Nanobody design against a DUF5615 domain-containing protein

The target was a DUF5615 domain-containing protein from a Chloroflexota bacterium: MSQPKIRFYLDENMDPKISEQLRRRGLDALSARDVGLLNVADGVQLRFAAAHGRVLCSKDSDFADPANWVVKHDGIAYFPDRSVSIGYAINALLELYRKETAENLKNSLRYL

The starting nanobody, numbered sequentially rather than by an antibody scheme: EVQLVESGGGLVQAGGSLRLSCVASGIDLLSISLAWYRQPPGNERDWVATITPAGSASADSVKGRFTVSRDNAKNTLYLQMNSLEPEDTATYYCWDIDSDIWGQGTLVTVSS

Backbone model:
């Protein structure tokens, strides 16, 4: 049985080179810069990711608190160490893509 | 009561143009994040364009052909669609991302 592949949405606190590199590897990734959602509330970021069926990738600890989940969503990939390299972030998201399904990530949080 | 009402859809020949309108009542569109989405027949909703006070962006598939704008005096969001293709056939929705309010949609059919 075929499972839907994970699609990514990178919050504005993630380096846009990460989404570029994921796309070069054939993954479906967008950034807040790509969609014109800079300097908007965290709720807007989560709503957009959810409406587009995408895992929200962020360094913002507010997303790690379920009290802040304004909508049901397609997953949150949270980076607790704000100093991680671009290379580390790319590899972490590639690993998530390989080991998880889009269905398993619904309304779930992953620390990366 | 907050409402968004789309209009301006219809049947158009490939290469033609349409302008969609989204009129808001009960909410002021000036300072919020707004988007156009479309749902092709038998498919999921897909992002078309976003506009915020800081600027706008559009999907690669419509870039250069579709322009999002708003008229604050009329509390109206617009989508100008030029060089229409049959693949643009869809129900078009406007979305207030901050309040999570969607319009009812307006159907655009592009014939070859």
């Amino acid at each position: 049985m075929s499972q839907p592949k994970i699609r990514f949405y990178l919050d504005e606190n993630m380096d846009p080179k990460i989404s570029e590199q994921l796309r070069r590897r054939g993954l479906d990734a967008l950034s807040a810069r790509d969609v014109g959602l800079l300097n908007v509330a965290d709720g807007v970021q989560l709503r957009f990711a959810a409406a587009h069926g995408r895992v929200l990738c962020s360094k913002d600890s507010d997303f790690a608190d379920p009290a802040n989940w304004v909508v049901k969503h397609d997953g949150i990939a949270y980076f607790p160490d704000r100093s991680v390299s671009i290379g580390y972030a790319i590899n972490a998201l590639l690993e998530l893509y390989r080991k998880e399904t889009a269905e398993n990530l619904k309304n779930s949080l992953r620390y990366l | 009561e907050v409402q968004l009402v789309e209009s301006g859809g219809g049947l158009v020949q490939a290469g033609g143009s349409l302008r969609l309108s989204c009129v808001a009542s009960g909410i002021d569109l000036l300072s919020i994040s707004l988007a156009w989405y479309r749902q092709p027949p038998g498919n999921e909703r897909d992002w078309v364009a976003t506009i915020t006070p800081a600027g706008s962006a559009s999907a690669d598939s419509v870039k250069g052909r579709f322009t999002v704008s708003r008229d604050n005096a009329k509390n109206t969001l617009y989508l100008q669609m030029n060089s229409l293709e049959p693949e643009d056939t869809a129900t078009y929705y406007c979305w207030d991302i901050d309040s999570d309010i969607w319009g009812q949609g307006t159907l655009v059919t592009v014939s070859s």

Every structure and outcome described here was computed, and none was measured in an experiment.

The first step made two changes in the binder's CDR3, I97F and D100Q. I97 had rested against target V44 and R47, with a backbone hydrogen bond to the arginine, and D100 had formed a salt bridge with that same arginine. The calculation strongly disfavored the pair. No reliable pose emerged, so crowding by the phenyl ring and loss of the negative charge were only possible explanations.

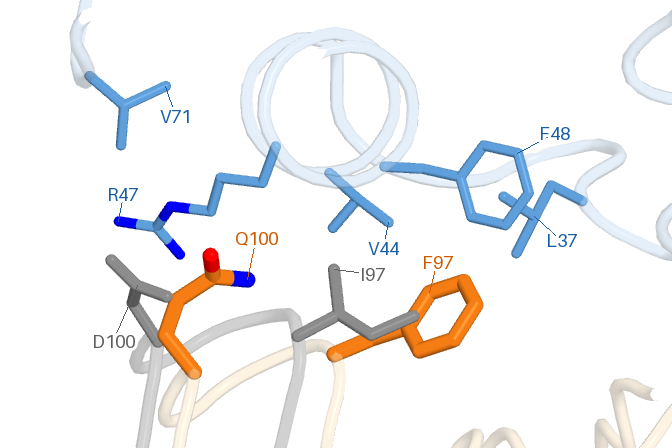
Binder changes I97F and D100Q near target V44, R47 and V71, with old side chains gray, new ones orange and target residues blue. Each close-up shows one of several predicted models, with close polar atoms joined by dashes; the description keeps to bonds found in a majority of the models.

Again from the starting sequence, I97E was combined with D98Y, replacing two neighbors that both touched target V44. This too was heavily disfavored, and the binder could not be placed with confidence. A carboxylate may have been a poor partner for valine, although the tyrosine could also have been responsible.

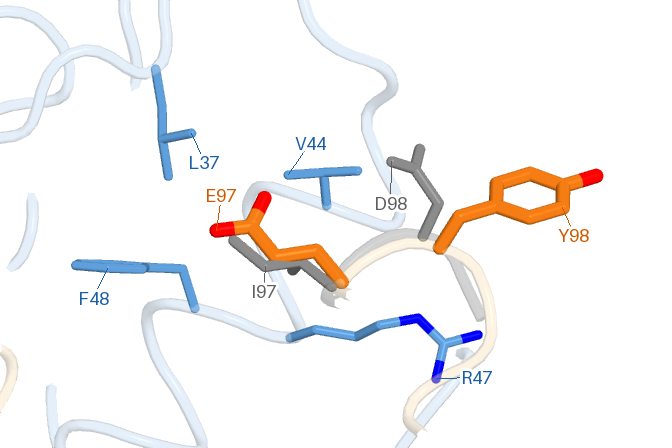
I97E and D98Y laid onto the parent's pose, near target L37, V44 and R47.

The next step paired T52N in CDR2 with I97D. T52 had only grazed target G36, L37 and V40, whereas I97 lay against the helix carrying target V44 and R47. The variant was disfavored by a wide margin. Its pose was uncertain, but putting a charge in place of a hydrophobic contact was again a plausible cost.

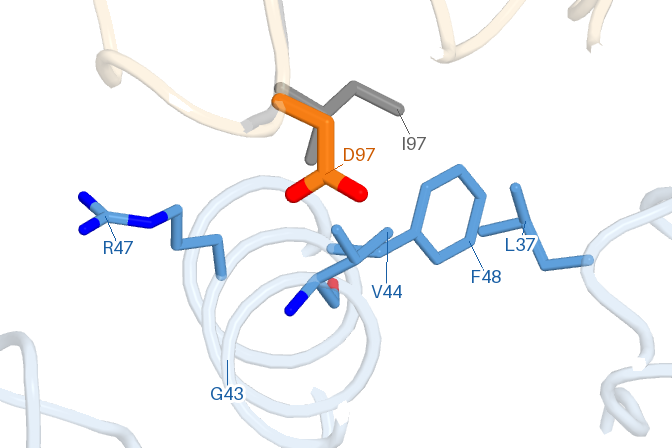
I97D superimposed on the parent's pose, beside target V44, R47 and F48.

S33I and T52L put larger hydrophobic side chains in CDR1, where binder S33 touched target V44, and in CDR2, where T52 skimmed the target loop. The calculation strongly disfavored them. I33 reached target V40 as well as V44, and L52 settled against target L37. These added contacts did not explain the result, though the extra bulk may have hindered a close fit.

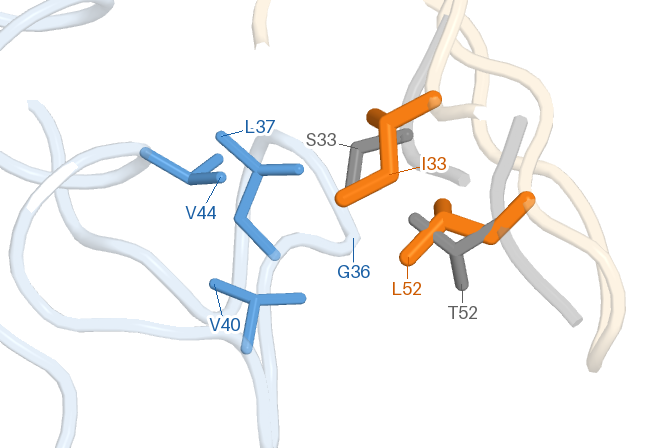
S33I and T52L with target G36, L37, V40 and V44.

S33A and T52A shortened the same two residues, the serine beside target V44 and the threonine at the edge of the target loop. This pair was favored by the calculation, and the variant became the parent sequence. The alanines kept much the same contacts, while binder Y37 gained a hydrogen bond to target H52 and binder A54 met target L38. Smaller side chains perhaps let the surfaces settle together, but neither change was tested alone.

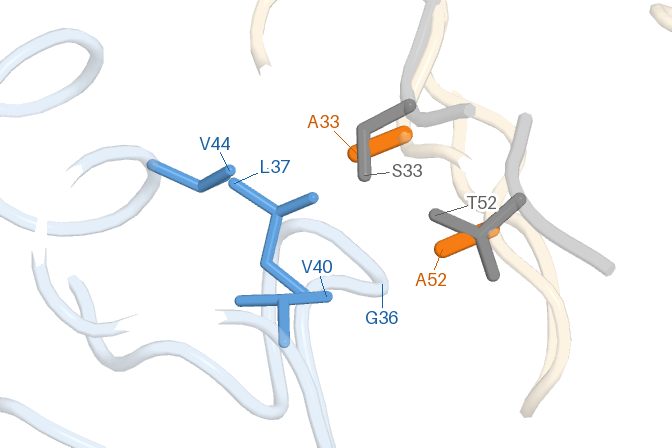
S33A and T52A with target G36, L37, V40 and V44.

On the new parent sequence, D100W replaced the CDR3 aspartate that paired with target R47. It was sharply disfavored. The tryptophan lay against target R47, A51 and V71, but the salt bridge was gone, binder A33 and D98 left target V44, and binder A54 left target L38. The large ring seemed to make its contacts at the expense of the wider interface.

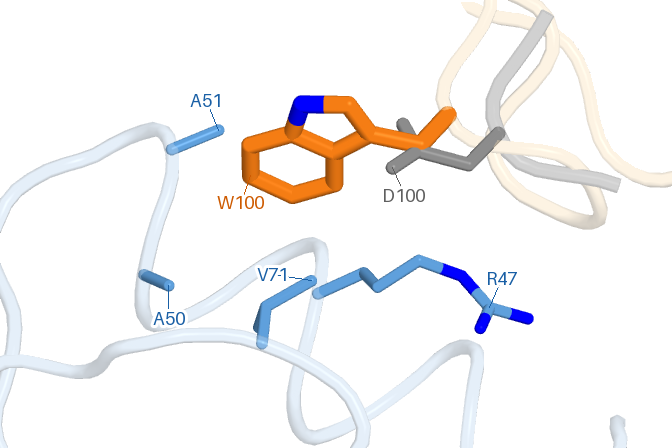
D100W among target R47, A50, A51 and V71.

A33T and D98N came next. Both original binder residues touched target V44, and D98 now also made a backbone hydrogen bond to target R47. The calculation disfavored the combination. The replacements preserved those interactions, although binder A54 lost touch with target L38. Either added bulk at position 33 or the loss of a negative charge near the arginine might have been the cause.

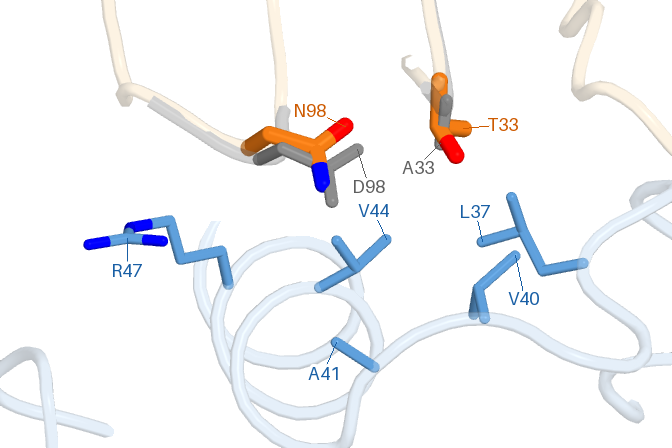
A33T and D98N near target V40, V44 and R47.

W95Y exchanged one aromatic residue for another in CDR3, where the tryptophan had spanned target R47, F48 and A51. The change was disfavored. Tyrosine retained only A51. Binder Y37 and W102 also came against that alanine, and binder D46 replaced Y37 as hydrogen-bond partner to target H52, while binder A33 and A54 lost their contacts. The smaller ring apparently covered too little of the helix to preserve the arrangement.

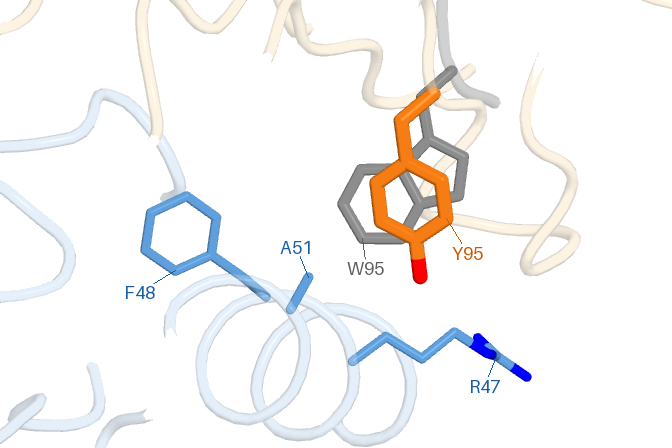
W95Y facing target R47, F48 and A51.

Another step joined A52Y to I97V. Binder A52 had brushed target G36, L37 and V40, and the I97 side chain had leaned on target V44. The calculation disfavored this variant heavily and gave no dependable pose. A tyrosine may have been too large for position 52, with the shorter valine possibly adding to the cost.

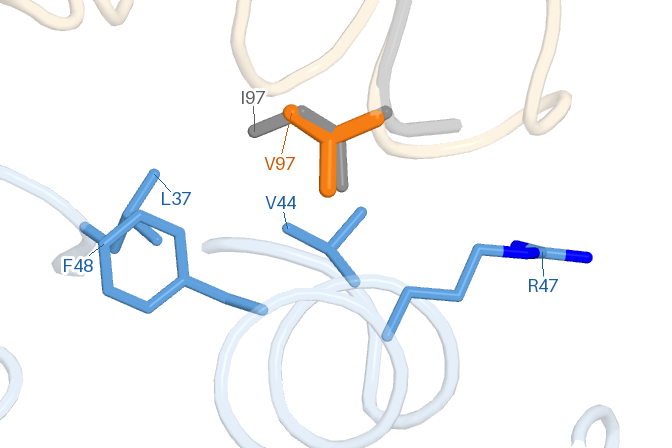
I97V overlaid on the parent's pose, near target L37, V44, R47 and F48.

I97V was then combined with G55D, shortening the side chain on target V44 and replacing a CDR2 glycine in faint contact with target G36. The pair was disfavored by the calculation. D55 pressed against G36 and V97 still reached V44, but position 97 lost its backbone hydrogen bond to target R47, and binder A54 lost target L38. Isoleucine may have positioned CDR3 better, though the new aspartate's effect could not be separated.

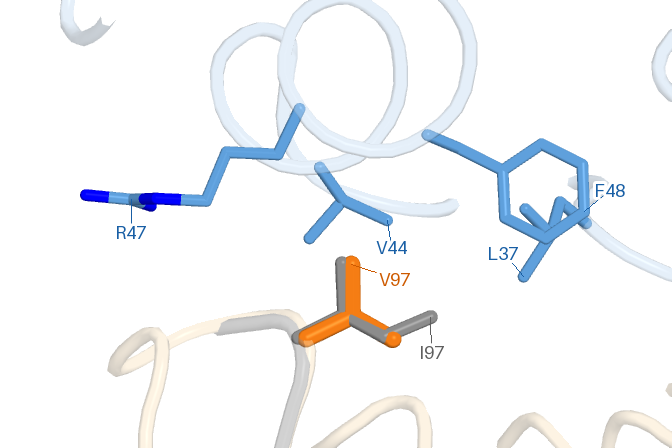
I97V beside target L37, V44, R47 and F48.

T50G removed the CDR2 side chain that rested on target L37. The calculation favored the parent sequence over this variant. Glycine made only a glancing contact with target V35, suggesting that position 50 needed a side chain to reach the leucine or to steady the binder's backbone.

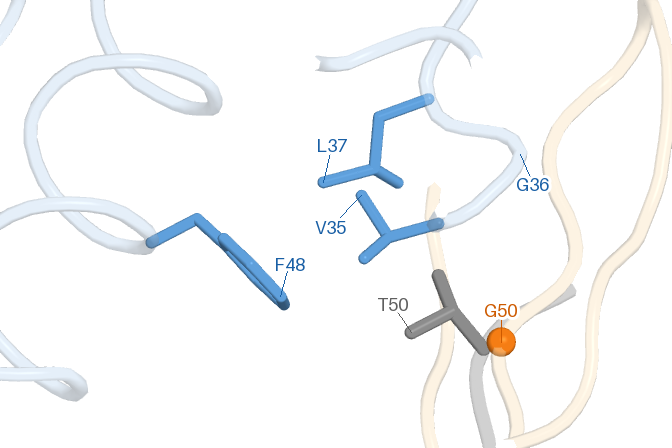
T50G near target V35, G36, L37 and F48.

A57F enlarged a CDR2 alanine that sat against target V35. It was disfavored. The phenylalanine spread across target D34, V35 and G36, but binder A33 came away from target V44. A rigid ring here may have shifted the binder enough to loosen the fit elsewhere.

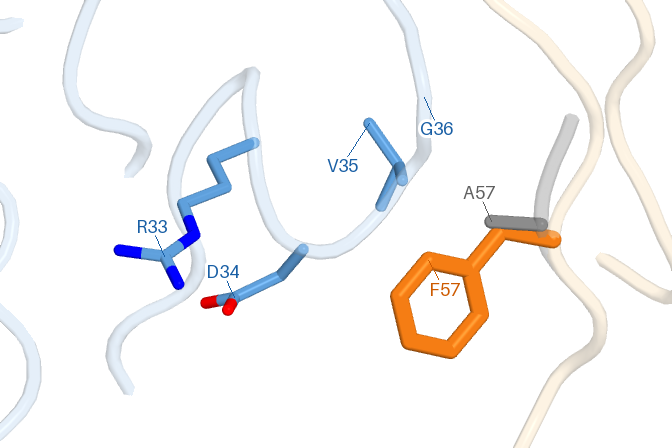
A57F alongside target R33, D34, V35 and G36.

W95I substituted a branched aliphatic side chain for the tryptophan lying over target R47, F48 and A51. The calculation strongly disfavored it. Isoleucine found no consistent contact, and binder I97 and D98 both lost their backbone hydrogen bonds to target R47. Together with the milder loss for tyrosine, this suggested that the broad indole both covered the helix and held CDR3 in place.

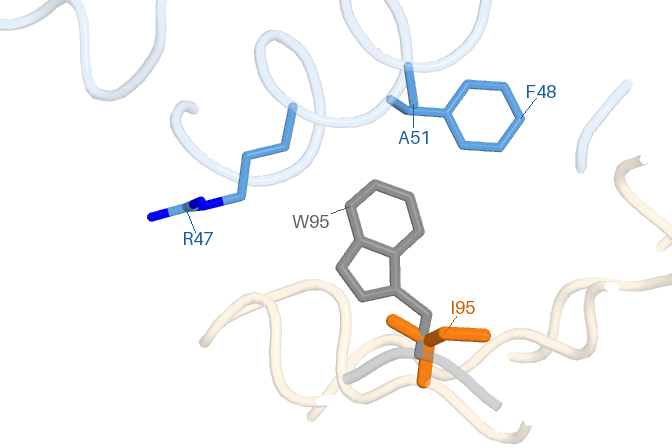
W95I facing target R47, F48 and A51.

T50N and A57M changed two CDR2 residues, which had touched target L37 and V35 respectively. The calculation favored the pair, and both changes entered the parent sequence. N50 kept the L37 contact and hydrogen-bonded to the V35 backbone, as threonine had in the starting design. M57 lay against V35, while the salt bridge between binder D100 and target R47 disappeared. An amide suited to an exposed backbone and a flexible hydrophobic chain could each have helped, but their shares were unknown.

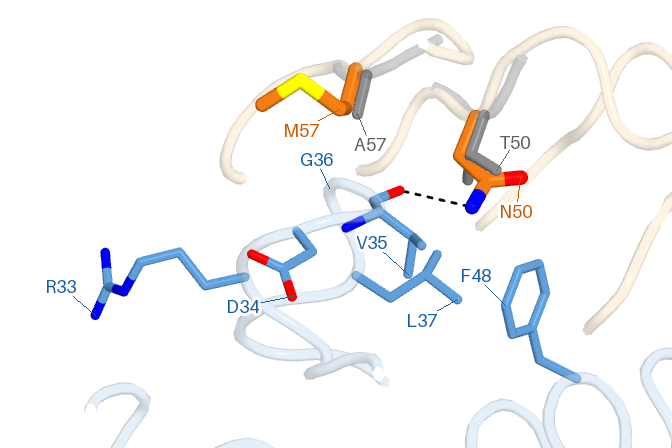
T50N and A57M around target V35, G36 and L37.

N50T and M57G then replaced the asparagine bonded to the backbone of target V35 and the methionine resting on that valine. This step was disfavored. T50 touched target L37 without the hydrogen bond, G57 made a backbone-to-backbone hydrogen bond with V35, and binder D100 regained its salt bridge. Those gains apparently did not make up for the lost asparagine bond and methionine packing.

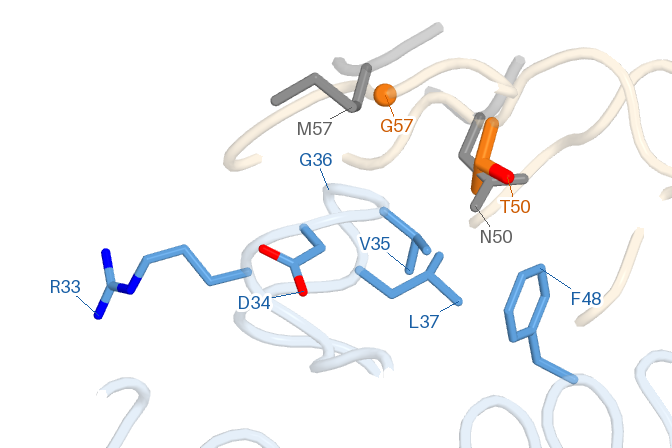
N50T and M57G around target V35, G36 and L37.

I32E placed a charge in CDR1, at an isoleucine with no persistent target contact. The change was favored by the calculation and was kept. E32 likewise had no steady partner on the target, but binder I97 now packed against target R47 and D100 recovered its salt bridge. The effect was presumably indirect, perhaps through loop shape or overall charge, since the local contacts did not explain it.

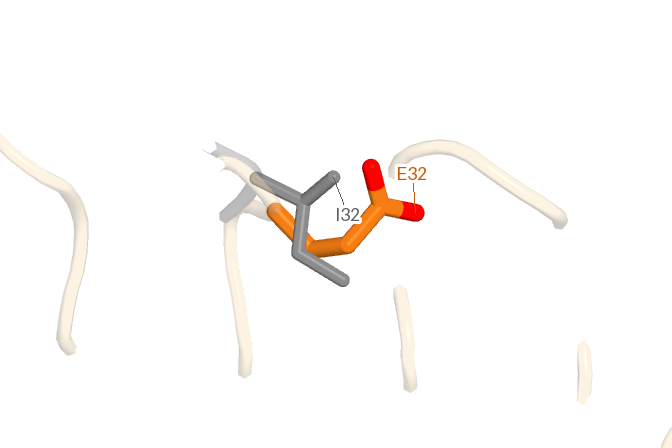
I32E in the binder, with no target residue near enough to be drawn.

The best design carried I32E, S33A, T50N, T52A and A57M, and the calculation strongly favored it over the start, with a confidently predicted interface: EVQLVESGGGLVQAGGSLRLSCVASGIDLLSEALAWYRQPPGNERDWVANIAPAGSMSADSVKGRFTVSRDNAKNTLYLQMNSLEPEDTATYYCWDIDSDIWGQGTLVTVSS

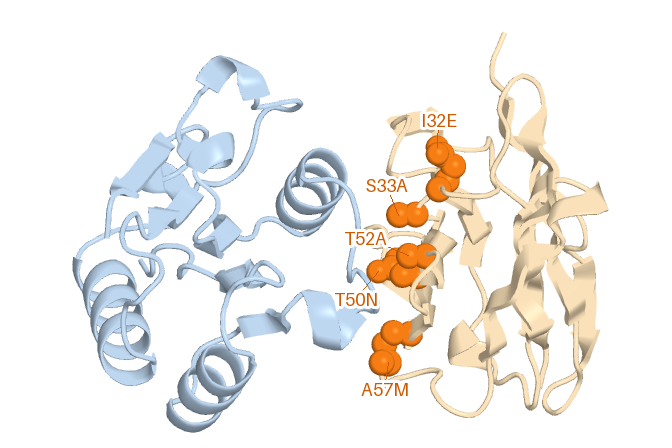
The final complex, with the target pale blue, the binder pale orange and the side chains that differ from the start as orange spheres.

Overall, the predictions favored a binder that covered the target helix from V44 to H52 while following the stretch from V35 to L38. On the helix, they favored tryptophan at binder position 95, over target R47, F48 and A51. Isoleucine at 97 supplied hydrophobic packing, positions 97 and 98 made backbone hydrogen bonds to target R47, and aspartate at 100 complemented its charge, although one favored step lost that salt bridge. The binder's framework also took part, with W47 against target V35, F48 and H52 and Y37 bonded to H52, but neither was varied.

Elsewhere on the binder, the predictions favored small residues at 33 and 52, and a hydrogen-bonding asparagine at 50 with a flexible methionine at 57, each established only as a pair. Glutamate was preferred to isoleucine at 32, outside the contact surface. The changes to avoid, on this evidence, were smaller residues at 95, glycine at 50, aromatic rings at 57 or 100, and added bulk at 33 and 52. Every variant that replaced I97 was also disfavored, though each carried a second change.